The binder covered a surface of an AlpA family phage regulatory protein from Betaproteobacteria where a helix bearing serine, tryptophan and basic side chains lies beside a stretch of strand and loop. The binder itself was a 63-residue minibinder that met this surface with two helices.

Target sequence: MKPHDTTGKPIKITDAQAGILATYGALPATGYVRLSDLRPIIPLSDSSIWRRVKAGTFPAPVKLSERVTAWKAEDIRQWLDEQGQAA

Starting binder sequence: MLLSEELKLRFDRKLAIYFDAADRVEKNPGASGAERRRVKREEFYMEQAMFAWIDQKRREANQ

Predicted structure:
Amino acid sequence: MKPHDTTGKPIKITDAQAGILATYGALPATGYVRLSDLRPIIPLSDSSIWRRVKAGTFPAPVKLSERVTAWKAEDIRQWLDEQGQAA
Amino acid sequence: MLLSEELKLRFDRKLAIYFDAADRVEKNPGASGAERRRVKREEFYMEQAMFAWIDQKRREANQ
């Protein structure tokens, strides 16, 4: 994120890179993303995301295994659409 | 008190610990590696407490 530049940069490049990272070990392959993989996509701190999960205004995560917490990519995409990220 | 209510209190406590640790690091770009590792550790403990509460709440709703 470039703080002096506009915030209107397309997210599509970031989504493609997030998918590539998931393929190479940063995220589950398809359908799931971890918190660290949301940072280049969502302009919220990790603690802000958890505050919204507590409040019910961000998708709840799922437990993929005993030690892996993730979000469905579809839920994140829907949340982004609802926030009007393109507007 | 229901067991899910006890687990909710534990989750709320873990959340507060996590938020305090995270706020310190977010407000201080020079925070040490040890402080940053603590934030990740507290986040993991908070996640464990969250899923324990959610699982128990589901059991009580289905019983």

All structures were predicted, and every change in binding was computed from them rather than measured. At the start, the binder's first helix lay along target S45, S47, W50, R51 and K54, while its second reached from target W50 to P61, V62, K63 and T69. Each variant was made from, and compared with, the best design up to that point, called the working design. Mutations always refer to the binder.

With F19→K + E26→D, recognition of the target was predicted to deteriorate sharply. In the first helix, binder F19 had rested against target S47, W50 and R51, and binder E26 had hydrogen-bonded to target S45 and S47. The variant could not be placed reliably. Lysine probably brought an unwelcome positive charge near target R51, and the shorter aspartate may have fallen short of the serines.

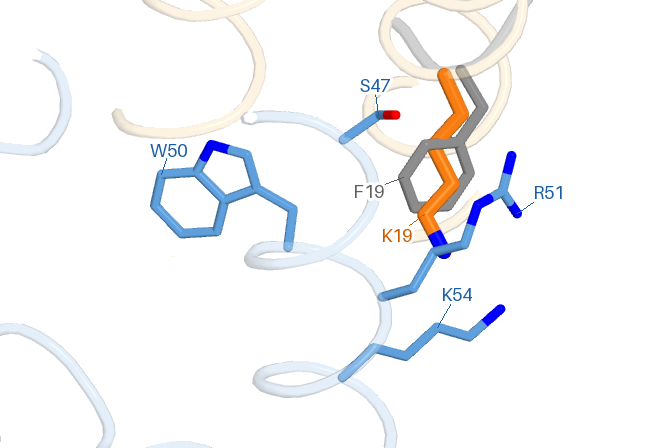
F19→K laid onto the earlier pose, with the old side chain gray, the new one orange, and target S47, W50, R51 and K54 blue. In every panel, a dashed line is a polar contact in that particular model; the text goes by what most predictions agree on, which may be fewer bonds.

Consider next Y18→L + E26→T, which greatly hurt modelled binding. Binder Y18, also in the first helix, had lain against target S47 and W50 and formed a hydrogen bond to the S47 backbone. Leucine cannot make that bond, and threonine lacks the reach of glutamate, so either mutation might explain why no dependable binding mode emerged.

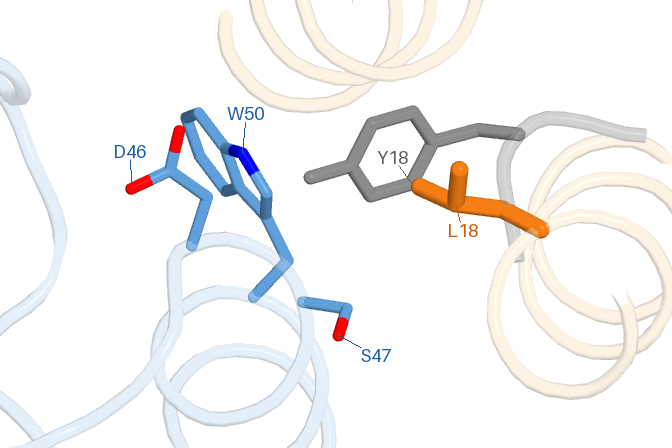
Y18→L beside target D46, S47 and W50.

The computed outcome of D23→Y + F51→E was a much less stable complex, of uncertain geometry. Binder D23 had formed a salt bridge with target R51, while binder F51, in the second helix, had covered target P61, V62, K63 and T69. The pair removed a charge from one site and put a charge in place of a nonpolar ring at the other, and both were plausibly costly.

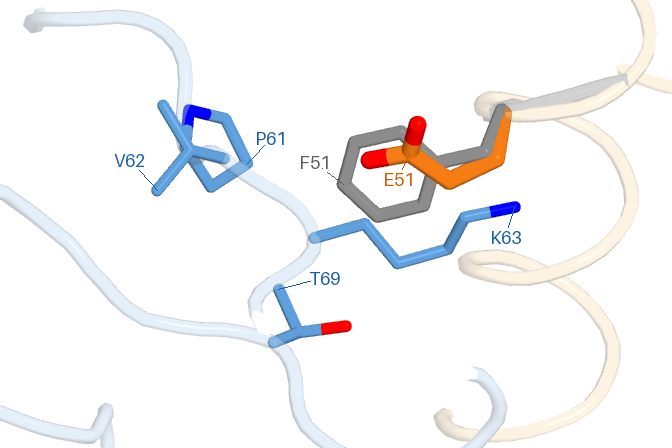
F51→E laid onto the earlier pose, with target P61, V62, K63 and T69.

For M46→Y, the prediction was a large loss of affinity. Binder M46 had extended from the second helix to touch target W50, and with tyrosine there the model found no convincing arrangement. A flexible methionine can mould itself to an indole ring, whereas a broad, rigid side chain probably did not fit.

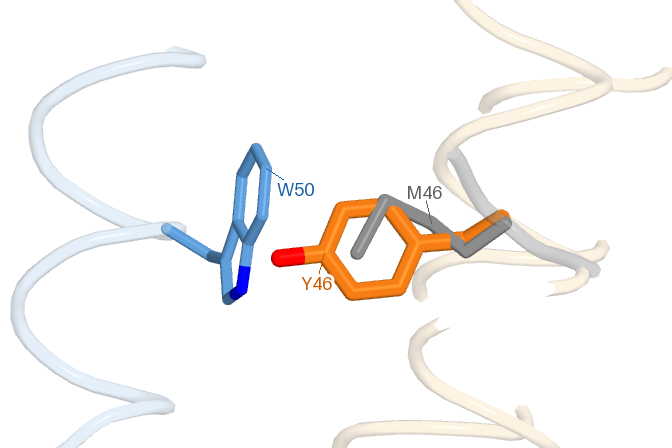
M46→Y superimposed on the earlier pose, next to target W50.

When Y18→V + F44→Y were introduced, predicted recognition deteriorated severely, leaving no trustworthy pose. Valine gave up the ring and hydroxyl through which binder Y18 had engaged target S47 and W50, and it is also less suited to a helix. Binder F44 had leaned on target R67 from the second helix, and the effect of adding a hydroxyl there could not be separated out.

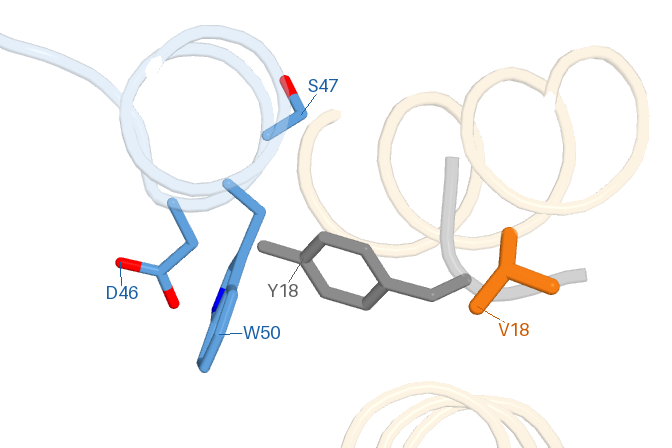
Y18→V with target D46, S47 and W50.

The next pair, E26→K + M50→F, badly hurt computed binding and left the binder's position unresolved. Lysine reversed the charge of the side chain that had bonded to target S45 and S47, and could not accept hydrogen bonds from them. Binder M50, in the second helix, had sat against target W50 and P61; whether phenylalanine alone would have suited that site remained unknown.

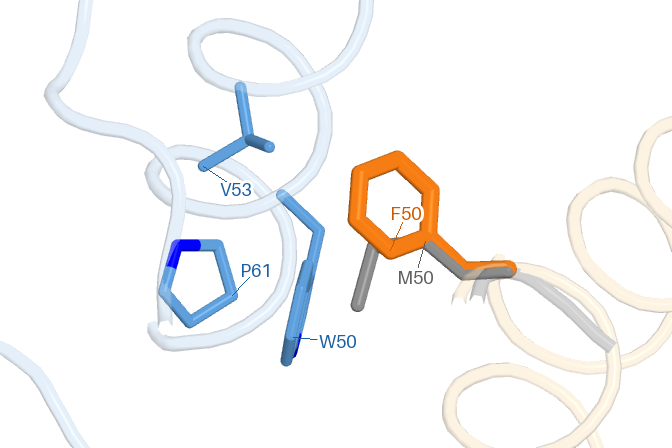
M50→F laid onto the earlier pose, among target W50, V53 and P61.

The outcome of M50→Y + D55→L was a more stable predicted complex. Binder Y50 kept methionine's contacts with target W50 and P61, and an aromatic ring may sit more snugly against tryptophan and proline. Binder position 55, further along the helix, had no persistent target contact before or after, although leucine could have favored the helix itself. Elsewhere, binder E43 lost its hydrogen bond to target W50 and came against target D46. Neither mutation was isolated, and both entered the working design.

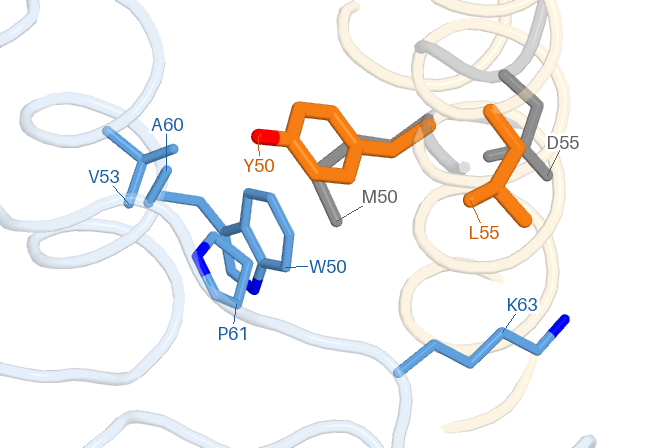
M50→Y + D55→L with target W50, V53, A60, P61 and K63.

For L15→A, the model predicted a gain of affinity. Alanine, in the first helix, still touched target K54 as leucine had, and binder F11 now reached that lysine too, while binder E43 no longer pressed on target D46. The smaller side chain may have let the helix settle more closely around target K54. This mutation was carried forward.

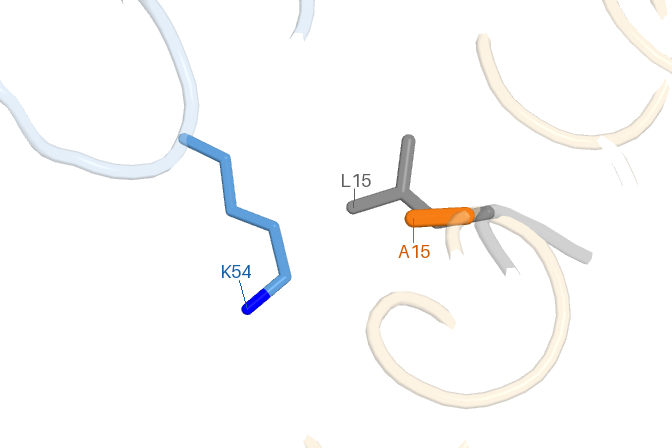
L15→A beside target K54.

With E6→R + K27→A, recognition was expected to continue essentially unaltered. Neither first-helix position held a lasting contact with the target in its old or new form, which probably explains why the changes in charge mattered so little. The working design stayed as it was.

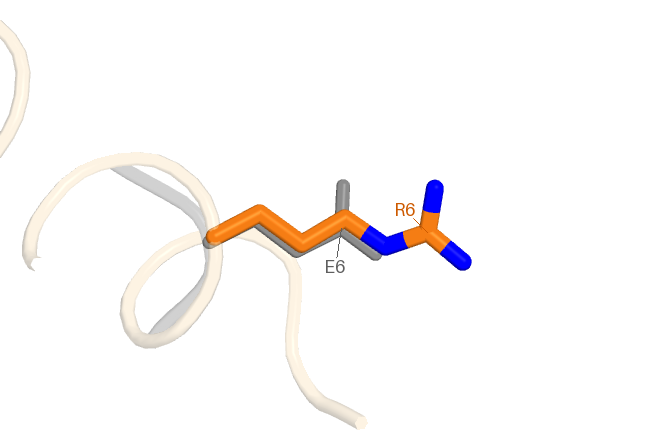
E6→R, with no target residue near enough to be drawn.

Turning to Y18→D + E35→M, this pair greatly hurt predicted binding, and no reliable complex was obtained. Aspartate is short and charged, and was unlikely to reproduce either the hydrogen bond from binder Y18 to the target S47 backbone or its contact with target W50. Binder E35, in the second helix, had no regular partner on the target, though an indirect effect could not be excluded.

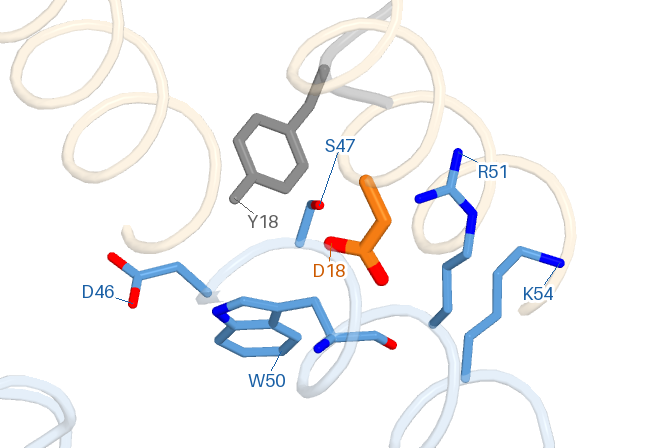
Y18→D overlaid on the earlier pose, with target D46, S47, W50, R51 and K54.

The modelled effect of E6→R + E43→M was to stabilize the complex. Binder E43, in the second helix, had held a negative charge close to target D46, whereas methionine was neutral and made nonpolar contact with target L35. Binder R6 formed no steady contact, and binder Y18 ceased to rest on target W50. Relief of repulsion and the new packing offer a plausible explanation, although E43→M was never tested alone. Both mutations joined the working design.

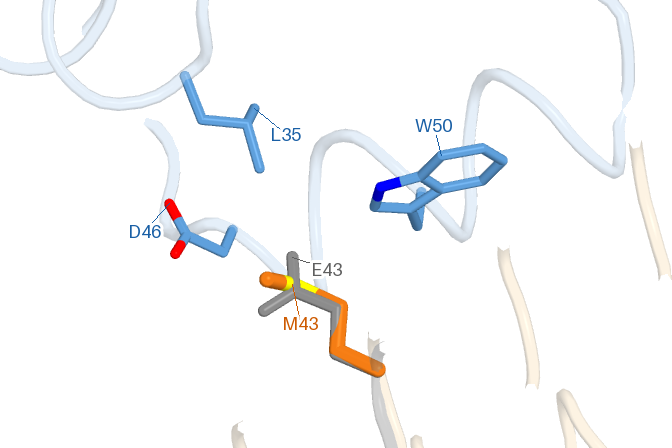
E43→M with target L35, D46 and W50.

For F11→N + M43→S, a large loss of affinity was predicted, with no well-defined pose. Binder F11 had lain against target K54, and binder M43 against target L35. Smaller polar side chains presumably gave up nonpolar contact on both helices at once, and their separate costs could not be judged.

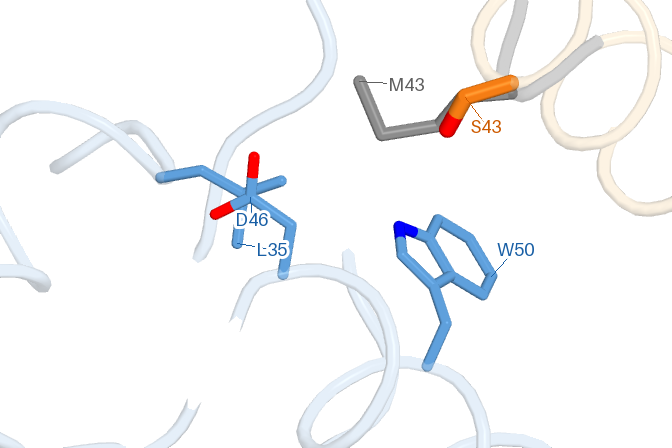
M43→S laid onto the earlier pose, near target L35, D46 and W50.

Once M46→R was made, computed recognition deteriorated steeply, and the binder could no longer be positioned with confidence. Arginine is flexible like methionine, but it would bring a bulky charged group to the contact with target W50. Since tyrosine had also fared poorly here, the site appeared to prefer a slender, nonpolar side chain.

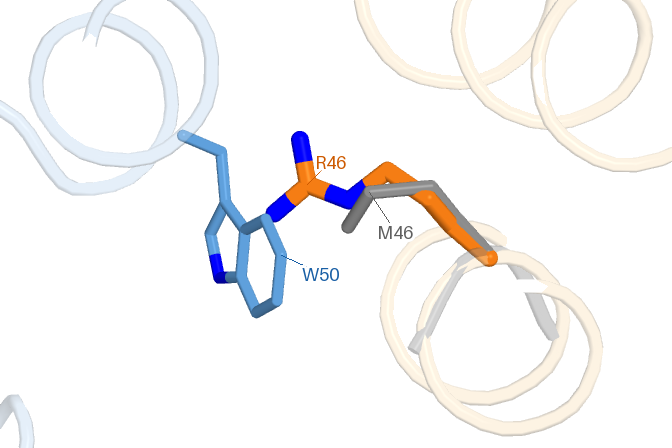
M46→R superimposed on the earlier pose, beside target W50.

Consider now F51→I, which strongly hurt modelled binding. Where phenylalanine had spanned target P61, V62, K63 and T69, isoleucine reached only K63, and a new contact between binder M43 and target W50 did not compensate. Hydrophobic character alone therefore seemed insufficient, and this patch probably called for the breadth of a ring.

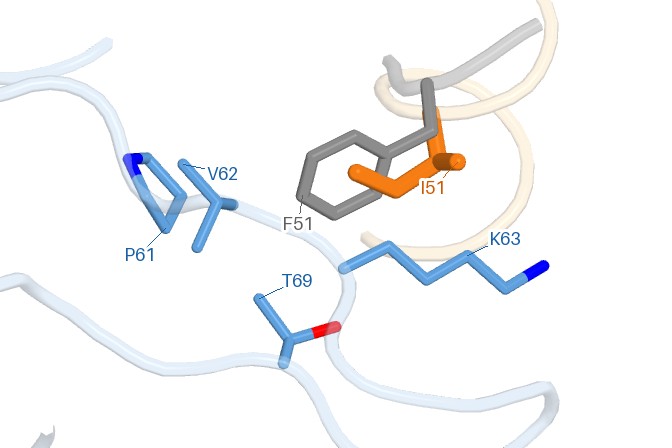
F51→I against target P61, V62, K63 and T69.

The predicted outcome of Y18→P + Y50→F was a greatly destabilized complex with no credible geometry. Proline removed the side chain that had bonded to the target S47 backbone and probably distorted the first helix. Binder Y50, by then touching target W50, V53 and P61, lost only its hydroxyl, but the value of that group could not be read from this pair.

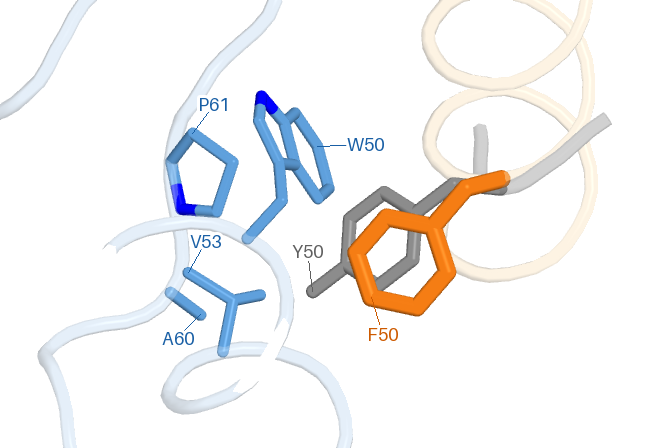
Y50→F laid onto the earlier pose, with target W50, V53, A60 and P61.

For F19→Y + D23→Q, the calculation gave a large loss of affinity and no settled placement. Binder F19 had nestled among target W50, R51 and K54, where an added hydroxyl may have been hard to accommodate. Neutral glutamine could not preserve the salt bridge from binder D23 to target R51. Either modest chemical change, or both, could have been responsible.

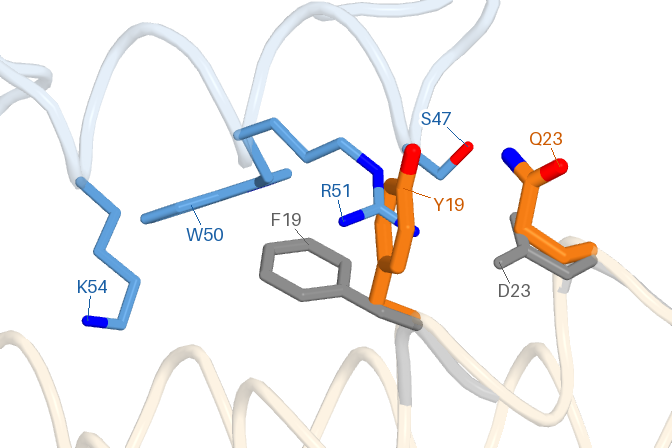
F19→Y + D23→Q overlaid on the earlier pose, with target S47, W50, R51 and K54.

With K27→A + N28→D, predicted recognition continued much as before. These binder positions, at the end of the first helix and in the following loop, had no consistent contact with the target before or after mutation. The pair was not retained.

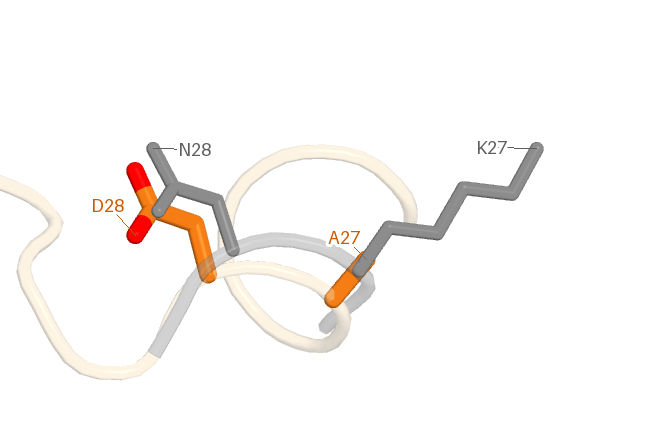
K27→A + N28→D, with no target residue close enough to be shown.

As for Y18→E, it hurt predicted binding, though less severely than the pairs that had altered this position. Glutamate lost tyrosine's hydrogen bond and packing with target S47 and found no steady partner, while binder M43 shifted from target L35 to target W50. This single mutation supported a contribution from the tyrosine itself, and the larger earlier losses may also have reflected the particular replacements or their companion mutations.

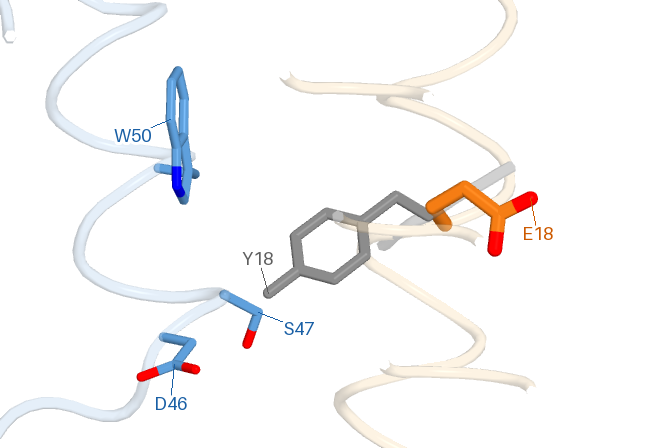
Y18→E beside target D46, S47 and W50.

The best design overall thus carried E6→R + L15→A + E43→M + M50→Y + D55→L. It was predicted to bind far better than the starting design, and its interface was modelled with confidence.

Final binder sequence: MLLSERLKLRFDRKAAIYFDAADRVEKNPGASGAERRRVKREMFYMEQAYFAWILQKRREANQ

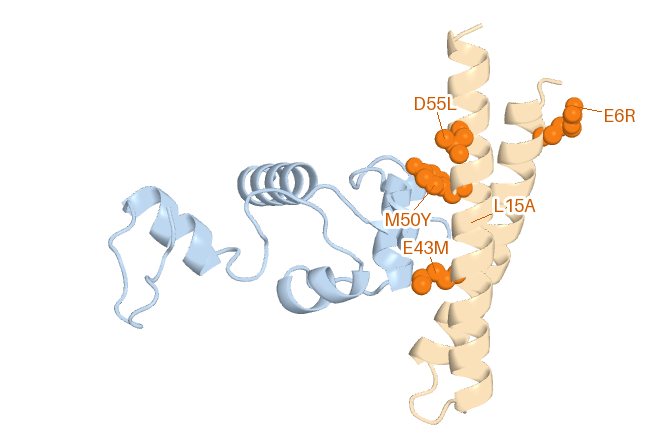
The final complex, with the target pale blue, the binder pale orange, and the side chains that differ from the start shown as orange spheres.

Taken together, the predictions favored a binder that surrounded target W50 with aromatic and nonpolar side chains: phenylalanine at binder position 19, a slender methionine at 46 and tyrosine at 50. Beside this core, they favored a broad ring at binder position 51 over target P61, V62, K63 and T69, and methionine at binder position 43 against target L35. Near target K54, a small alanine at binder position 15 was preferred to leucine, with binder F11 touching the lysine and binder D12 forming a salt bridge to it. Polar contacts completed the interface, linking binder Y18 to the target S47 backbone, binder D23 to target R51, binder E26 to target S45 and S47, and binder E47 to target T69.

The evidence was most direct at binder positions 15, 18, 46 and 51, each of which was mutated alone; the other preferences rested on paired mutations or on modelled contacts only. Binder positions 6, 27 and 28 appeared tolerant of change. The predictions argued against replacing binder Y18, placing a bulky or charged residue at 46, or shrinking the ring at 51. More tentatively, they disfavored polar substitutes at binder positions 11 and 19, disturbing the acids at 23 and 26, and setting a negative charge beside target D46.